The surface covered by this antibody is mostly helical and rich in lysine and arginine, with a few hydrophobic and acidic side chains among them. It belongs to a Sel1 repeat family protein from a Rhodospirillaceae bacterium, and the sequence shown may be just one domain of that protein.

Target: MAGKTNKKRIMALYKLRKRAETGTAEDWLVLAQAYESGELNKPEPELAREAFRQAAQMGSTEARRHLASPD

Starting antibody Fv: VH: EVQLQQSGPELVKPGASVKISCKASGYTFTKSMINWVKQSPEKSLEWIGEMKTRAGEATYNQNFKAKATLTVDQSSSTAYMQLKSLTSEDSAVYYCARVSPGPGGGIPIPFAVWGTGTTVTVSS VL: DIQMTQSPASLSASVGATVTITCRTSENVDNDLAWYQQRQGKSPQLLVYAASRLADGVPSRFSGSGSGTQYSLKINSLQSEDVARYYCQHDLFPPLTFGGGTQLEIK

In silico complex, binder last:
């Protein structure tokens, strides 16, 4: 039951991370949002912050605004 | 052009360690992943692990967690694999291979470029 | 771990023939399947990725097909330089695994 659902979610995160590591600021933003929402597993706020920082460093205006927001 | 140049052959004694280098050229080293593969004398291929070259983070095949350590030096665009506690079963050709960006931001290209290979021979 | 079963283990065919190598996977790999060519004494080279996408510089006589748990590499108009060992590989999720290989010879 949980194992099958977890496997699909872990596979989806692996694919997103692979795209981000070889891709663009947009790919990092998508990964960051997936970590933040927890839609693919559970919320991972530290991983989300790191992915948002990477997206911002690569030119994402949306990631820069997100990191500048008060909690 | 994109190249992965590996260090030369190693002849080592059982129990020793060896560190294999894989120097990348012709692309942005930190926008890729480097994988490592073992090819046995019987020609079977085994995946050892992947290195996310931007973060310096590795994911390992469980069978190699006690054997291999993957590292990178981003400043020299070089990936490394250290093999420890060598036995005759570790005699093989070892390859590094690059996962490349997909065309137009599409599906990443697995093992798009392979290194030159490093033969490790463990003798008594 | 996903087991990859290639067939045949070896084959021999004439120049000009069409040959097909198959790769069966123990579970659905969702078209995350690649094919590599390794000539004697050389490093492997990518032929096909994502089941059916031809890598840059690969002659169009090579093609990949399949889905789910069954995939094929097809070589049309076989040439003498196609003598090599061929491997399938999935990259769906770690650990990544390879097929046992298929040795192709010219008769």
């Amino acid at each position: 039951m949980a194992g099958k659902t977890n496997k699909k979610r872990i596979m989806a995160l692996y694919k997103l991370r692979k795209r981000a590591e070889t891709g663009t600021a947009e790919d990092w933003l998508v990964l960051a949002q997936a970590y933040e929402s927890g839609e693919l597993n559970k919320p991972e706020p530290e991983l989300a912050r790191e992915a948002f920082r990477q997206a911002a460093q690569m030119g994402s205006t949306e990631a820069r605004r997100h990191l500048a927001s008060p909690d | 052009e994109v190249q992965l140049q590996q260090s030369g052959p190693e002849l080592v004694k059982p129990g020793a360690s060896v560190k294999i280098s894989c120097k990348a050229s012709g692309y942005t080293f930190t926008k890729s992943m480097i994988n490592w593969v073992k090819q046995s004398p019987e020609k079977s291929l085994e995946w050892i692990g992947e290195m996310k070259t931007r973060a310096g983070e590795a994911t390992y095949n469980q069978n190699f967690k006690a054997k291999a350590t993957l590292t990178v030096d981003q400043s020299s665009s070089t990936a490394y694999m250290q093999l420890k506690s060598l036995t005759s079963e570790d005699s093989a050709v070892y390859y590094c291979a690059r996962v490349s960006p997909g065309p137009g931001g599409g599906i990443p290209i697995p093992f798009a470029v392979w290194g030159t290979g490093t033969t490790v021979t463990v003798s008594s | 771990d996903i087991q990859m079963t290639q067939s045949p283990a070896s084959l021999s065919a004439s120049v000009g023939a069409t040959v097909t190598i198959t790769c069966r996977t123990s579970e659905n790999v969702d078209n995350d399947l690649a094919w590599y060519q390794q000539r004697q004494g050389k490093s492997p080279q990518l032929l096909v990725y994502a089941a059916s996408r031809l890598a840059d510089g690969v002659p169009s006589r090579f093609s990949g097909s399949g889905s789910g748990t069954q995939y094929s590499l097809k070589i049309n108009s076989l040439q003498s330089e196609d003598v090599a060992r061929y491997y399938c590989q999935h990259d769906l999720f770690p650990p990544l695994t390879f097929g046992g290989g298929t040795q192709l010879e010219i008769k």

Residues are numbered sequentially along each chain, not by an antibody scheme. All structures and binding effects here are computed, not measured, and may be mistaken.

At the start, the light chain faces the target stretch from K7 to K18, and the heavy chain reaches from target Y14 to G23 and across to W28 and Q54. Each variant is built on the working design, meaning the best one so far, and is compared with it.

It seems that light-chain P94→Y, placed in the working design, is highly unfavorable to predicted binding. The proline, in CDR-L3, packs against target Y14. The variant has no reliably modelled pose, so its contacts cannot be read. Tyrosine is much larger and lacks proline's constraint on the backbone, so it may crowd Y14 or reshape the loop. The proline stays.

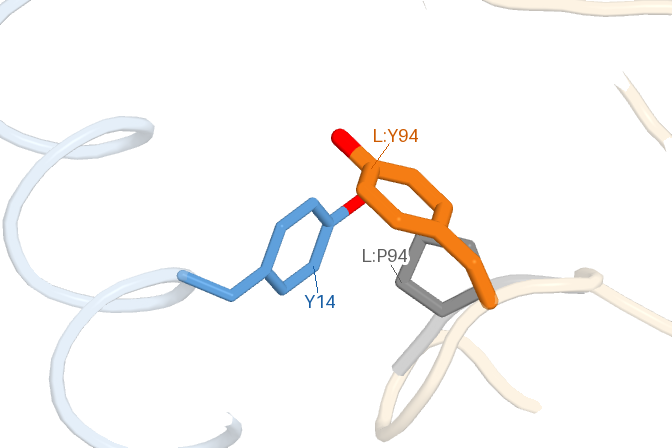
Light-chain P94→Y beside target Y14, laid onto the earlier design's pose, with the old side chain in gray, the new one in orange and the target in blue. Throughout, dashed lines are the polar contacts of just the one model drawn; the description keeps to bonds found in a majority of the models.

By the model's reckoning, the variant with heavy-chain E57→R and G105→T is a weaker binder than the working design. In CDR-H2, E57 forms a salt bridge with target R17, and arginine replaces that attraction with a close pair of positive charges. Nearby, heavy-chain R54 moves away from target R17 but also loses its salt bridge with E21 and its packing on W28. In CDR-H3, T105 keeps the backbone hydrogen bond to target R19. The disturbance in CDR-H2 looks the likelier cause, although the two mutations are not separated. Neither is kept.

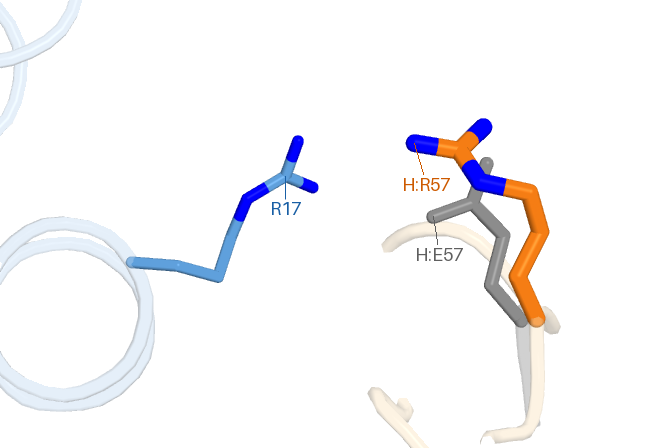
Heavy-chain E57→R with target R17.

In the heavy-chain S32→W mutant, predicted target binding is greatly diminished. This CDR-H1 serine makes a backbone-to-backbone hydrogen bond with target E21, and with tryptophan the complex cannot be placed with confidence. A backbone bond needs no particular side chain, but it does need a close approach, which a bulky indole may prevent. Serine is retained.

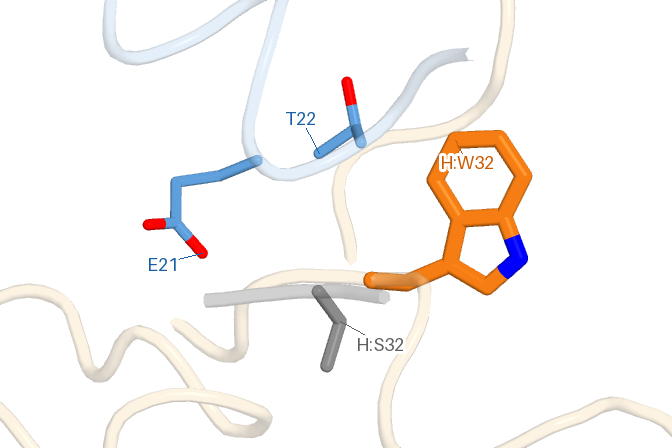
Heavy-chain S32→W near target E21 and T22.

Light-chain D91→I and F93→M together appear highly unfavorable to predicted binding. Both lie in CDR-L3, where D91 holds target K18 by a salt bridge and a backbone hydrogen bond, and F93 rests on target I10 and M11. No dependable pose emerges for the variant. Methionine is still hydrophobic, whereas isoleucine cannot balance a lysine's charge, so suspicion falls on position 91 without proof. Both are dropped.

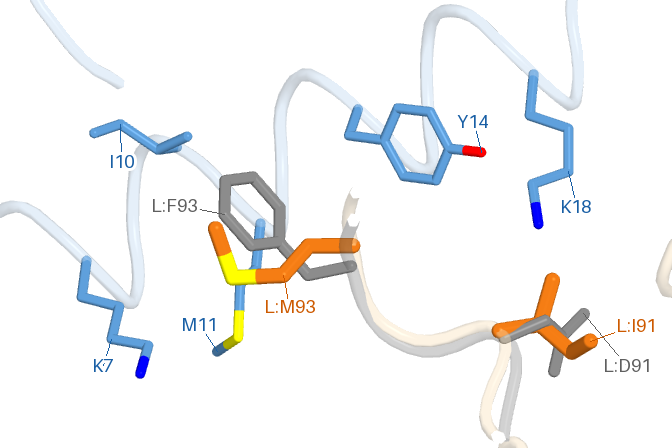
Light-chain D91→I and F93→M with target K7, I10, M11, Y14 and K18.

The heavy-chain G105→Q variant is computed to be about as good a binder as the working design. Glutamine makes the same backbone hydrogen bond to target R19 as glycine, and its side chain adds no contact. This position apparently has room to spare, which fits the idea that threonine was the lesser problem earlier. With nothing gained, glycine stays.

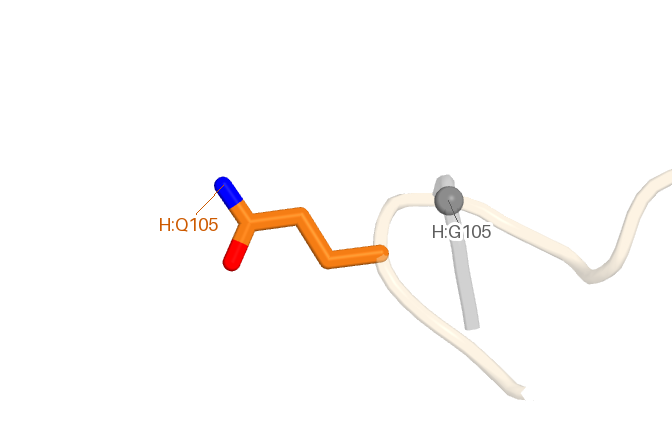
Close-up of heavy-chain G105→Q, with no target residue near enough to be drawn.

With heavy-chain E50→Q, predicted target binding is sharply diminished. This CDR-H2 glutamate packs against target Y14 and hydrogen bonds to it, while the glutamine variant yields no trustworthy pose. The two side chains are nearly the same size, so the likely difference is chemical: a carboxylate is a stronger hydrogen bond acceptor than an amide, and its charge suits a basic surface. Glutamate is retained.

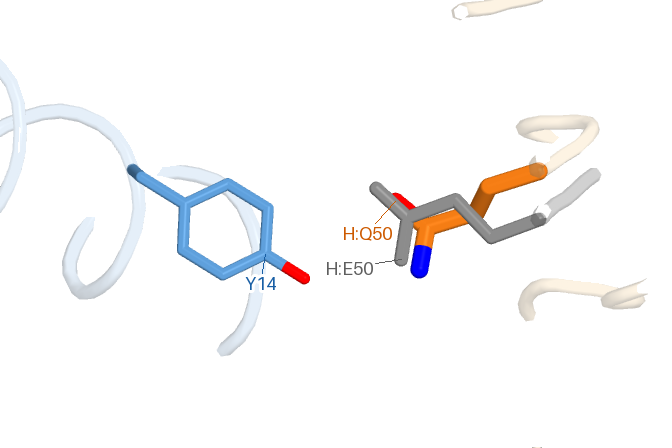
Heavy-chain E50→Q beside target Y14.

It seems that heavy-chain A55→K combined with light-chain D91→S is very unfavorable to modelled binding. A55, in CDR-H2, only grazes target R17, and lysine would bring a positive charge near it. Serine at 91 gives up the salt bridge to target K18. The pose is too uncertain to show which matters more. Still, both variants that remove D91 fare very poorly, suggesting that its charge is needed, though each carries a second mutation. The pair is set aside.

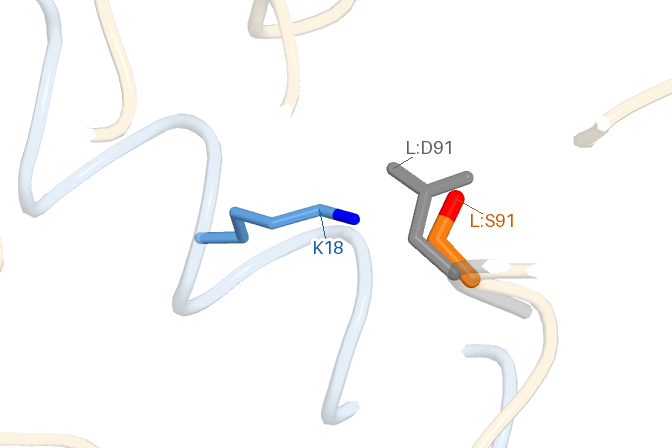
Light-chain D91→S with target K18, laid onto the earlier design's pose.

By the model's reckoning, heavy-chain V99→Y makes a weaker binder than the working design. The CDR-H3 valine has only a glancing contact with target T22, while tyrosine reaches target K18, packing on it and forming a hydrogen bond. Elsewhere, however, heavy-chain S32 loses its backbone bond to target E21, heavy-chain E50 stops packing on Y14, and heavy-chain R54 shifts away from R17. The large ring probably wins its own contacts by displacing more valuable ones. Valine stays.

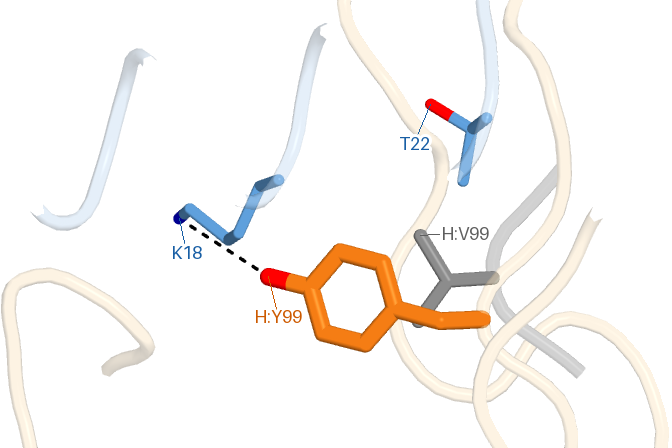
Heavy-chain V99→Y with target K18 and T22.

In the mutant with heavy-chain K52→G and E57→K, predicted target binding is enhanced. K52 packs on target R17 and E21, which glycine hardly reaches. K57 trades the old salt bridge with R17 for a backbone hydrogen bond to that residue and a salt bridge with the target's E50. Heavy-chain R54 loses its salt bridge to target E21 and its uncomfortable closeness to R17, and gains a backbone hydrogen bond to E21, a hydrogen bond to Q54 and packing on M58.

Why might lysine be accepted at 57 when arginine accompanied a loss? The arginine variant still had K52, and removing that long, charged side chain may let CDR-H2 settle differently. Neither mutation is tested alone, so the credit is shared, and both enter the working design.

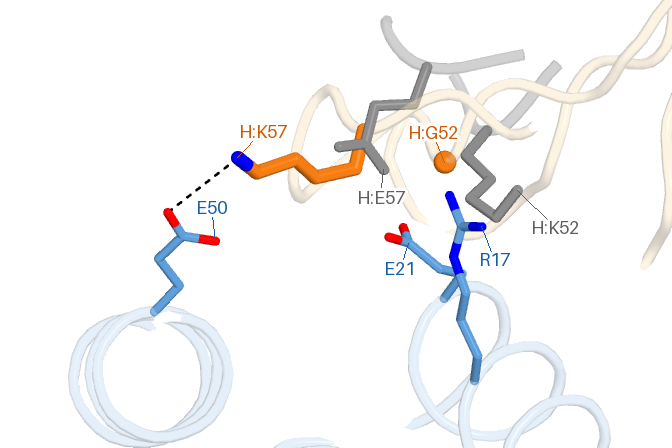
Heavy-chain K52→G and E57→K with target R17, E21 and E50.

Heavy-chain S32→L and P108→I, placed together in this working design, seem highly unfavorable to predicted binding. S32 supplies the backbone bond to target E21, and P108 in CDR-H3 lies against target K18 and R19. The variant cannot be positioned reliably. This is another large side chain at 32 with a poor result, consistent with tight space, but losing the proline could also alter CDR-H3. Neither is carried forward.

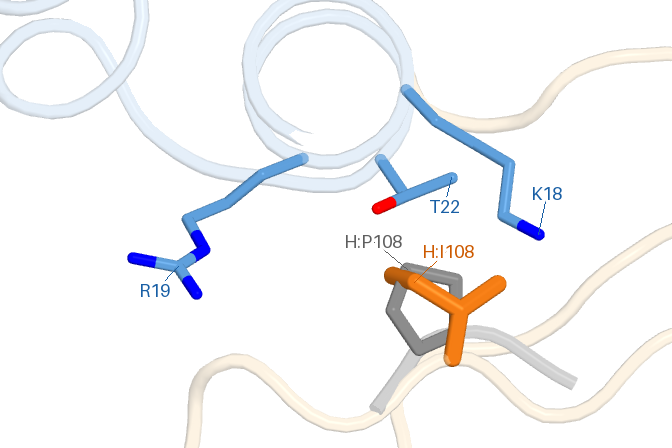
Heavy-chain P108→I with target K18, R19 and T22.

The light-chain D32→E variant is modelled as roughly the equal of the working design in binding. This CDR-L1 aspartate, salt-bridged to target K15 at the start, now only brushes it. The longer glutamate restores the bridge and packs on the lysine. The contacts do not explain why this brings no gain, though exposed salt bridges often add little because water competes for both charges. Aspartate remains.

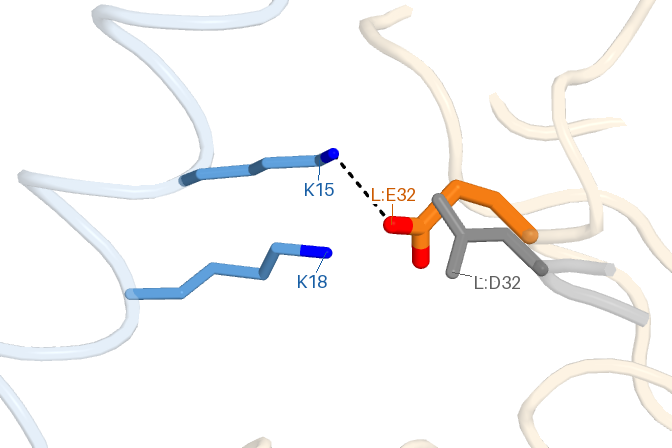
Light-chain D32→E with target K15 and K18.

In the light-chain E27→Q mutant, predicted target binding is preserved. The CDR-L1 salt bridge with target K7 becomes a hydrogen bond, and a neutral polar partner apparently suffices here. Compare heavy-chain position 50, where the same substitution is very costly: the value of a charge depends on its surroundings. The working design keeps E27.

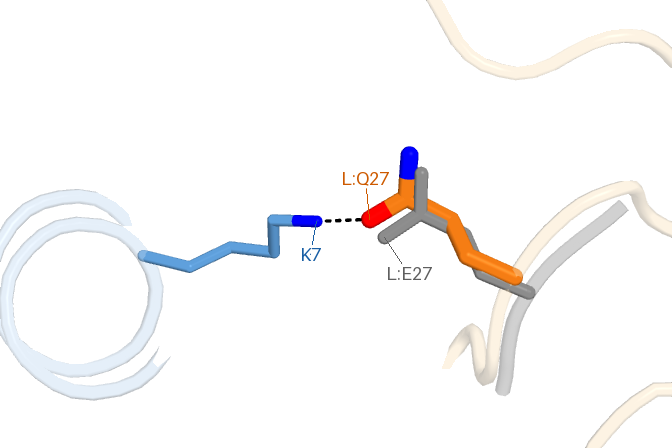
Light-chain E27→Q with target K7.

It seems that heavy-chain K31→P is inconsequential for predicted binding. In the working design, this CDR-H1 lysine only skims target E21, T22 and G23. Proline packs on T22, while heavy-chain R54 loses its backbone hydrogen bond to E21. The gain and loss may offset each other, and the mutation is not adopted.

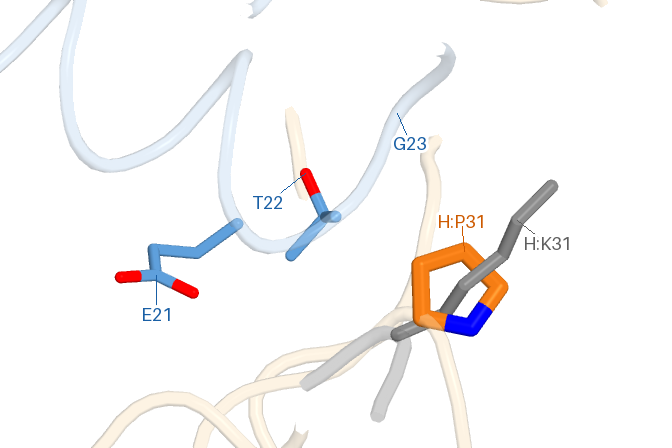
Heavy-chain K31→P near target E21, T22 and G23.

By the model's reckoning, the light-chain F93→N variant binds about as well as the working design. Phenylalanine now packs on target K7 and M11, and asparagine keeps only the M11 contact, while heavy-chain T53 gains a backbone hydrogen bond to target E21. The aromatic ring thus looks dispensable, which adds to the suspicion that D91→I was the harmful half of the earlier CDR-L3 pair. Phenylalanine stays.

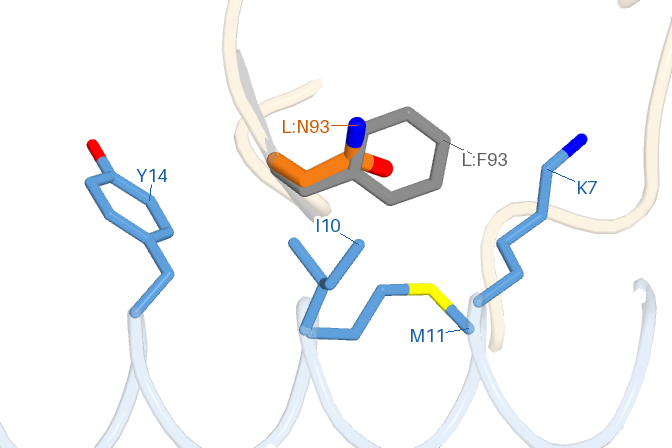
Light-chain F93→N with target K7, I10, M11 and Y14.

With heavy-chain M33→L, predicted target binding is enhanced. The CDR-H1 methionine lies against target R17, K18 and E21, and leucine keeps K18 and E21 but releases R17. Meanwhile, heavy-chain T53 and A55 gain backbone hydrogen bonds to E21. The shorter hydrophobic side chain may let CDR-H2 close around that glutamate, so that the benefit arises in a neighboring loop. L33 joins the working design.

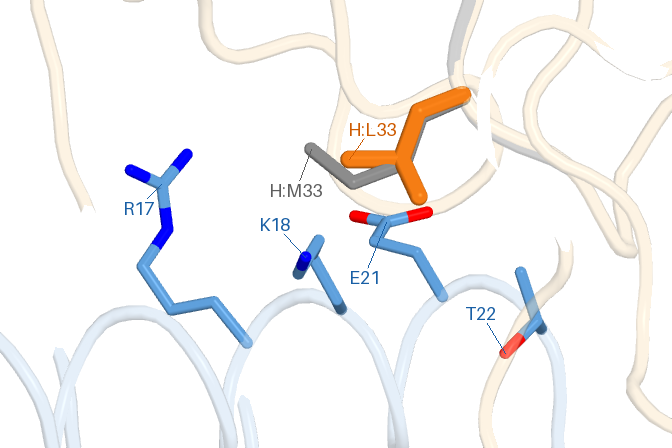
Heavy-chain M33→L with target R17, K18, E21 and T22.

Heavy-chain A55→M together with light-chain D30→Y appears favorable to predicted binding. M55 keeps alanine's backbone bond to target E21 and its packing on W28, and extends to the target's E50 and A51. Unlike the lysine tried here earlier, in a different background, methionine offers length without charge. In CDR-L1, D30 has only a faint contact with target K15 by this stage, whereas tyrosine packs on target M11. Both mutations add packing, and their shares cannot be separated. Both are kept.

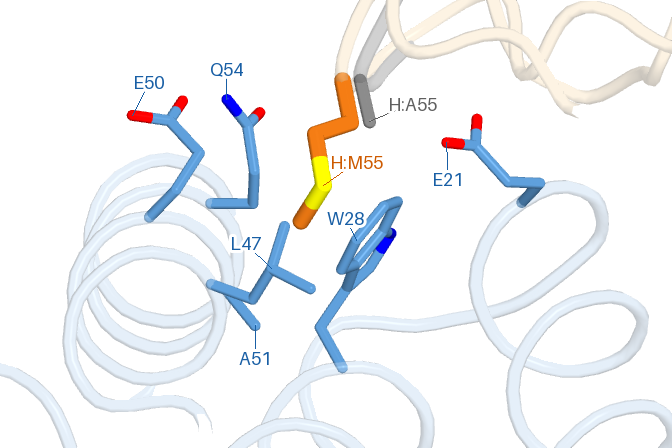
Heavy-chain A55→M with target E21, W28, L47, E50, A51 and Q54.

This is the best design overall, with a confidently modelled interface and predicted binding far better than at the start. It carries heavy-chain M33→L, K52→G, A55→M and E57→K, and light-chain D30→Y.

Final antibody Fv: VH: EVQLQQSGPELVKPGASVKISCKASGYTFTKSLINWVKQSPEKSLEWIGEMGTRMGKATYNQNFKAKATLTVDQSSSTAYMQLKSLTSEDSAVYYCARVSPGPGGGIPIPFAVWGTGTTVTVSS VL: DIQMTQSPASLSASVGATVTITCRTSENVYNDLAWYQQRQGKSPQLLVYAASRLADGVPSRFSGSGSGTQYSLKINSLQSEDVARYYCQHDLFPPLTFGGGTQLEIK

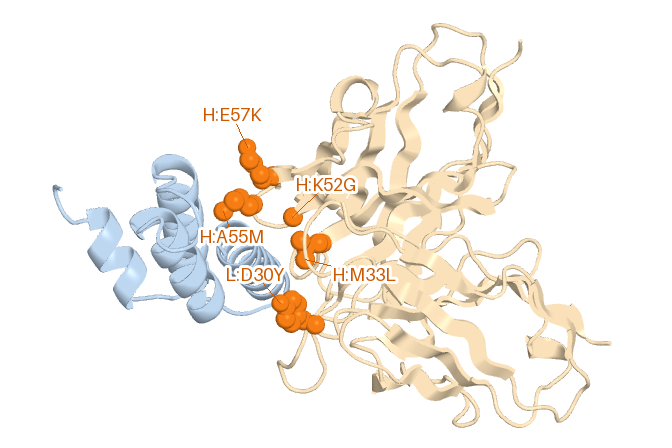
The final complex, with the target in pale blue, the antibody in pale orange and the side chains that differ from the start as orange spheres.

For this target, the predictions favor an acidic side chain at heavy-chain 50, facing target Y14, and probably at light-chain 91, facing K18. They also favor proline at light-chain 94 against Y14. Target E21 is best met by backbone hydrogen bonds from heavy-chain 32 and 53 to 55, with a small residue at 32, leucine at 33, and glycine at 52 paired with lysine at 57. In the final model, that lysine bonds through the backbone to target R17 and packs on L47, while heavy-chain P101, G105, G106 and P108 cover the stretch from K18 to T22.

Further packing is favored around target W28 and M11, supplied by heavy-chain R54 and M55 and by light-chain Y30, L92 and F93. Heavy-chain 31 and 105 and light-chain 27, 32 and 93 tolerate the substitutions tried singly, without gain. What the predictions discourage is bulk at heavy-chain 32 or 99 or light-chain 94, loss of the acids facing Y14 and K18, and probably an arginine crowded against target R17.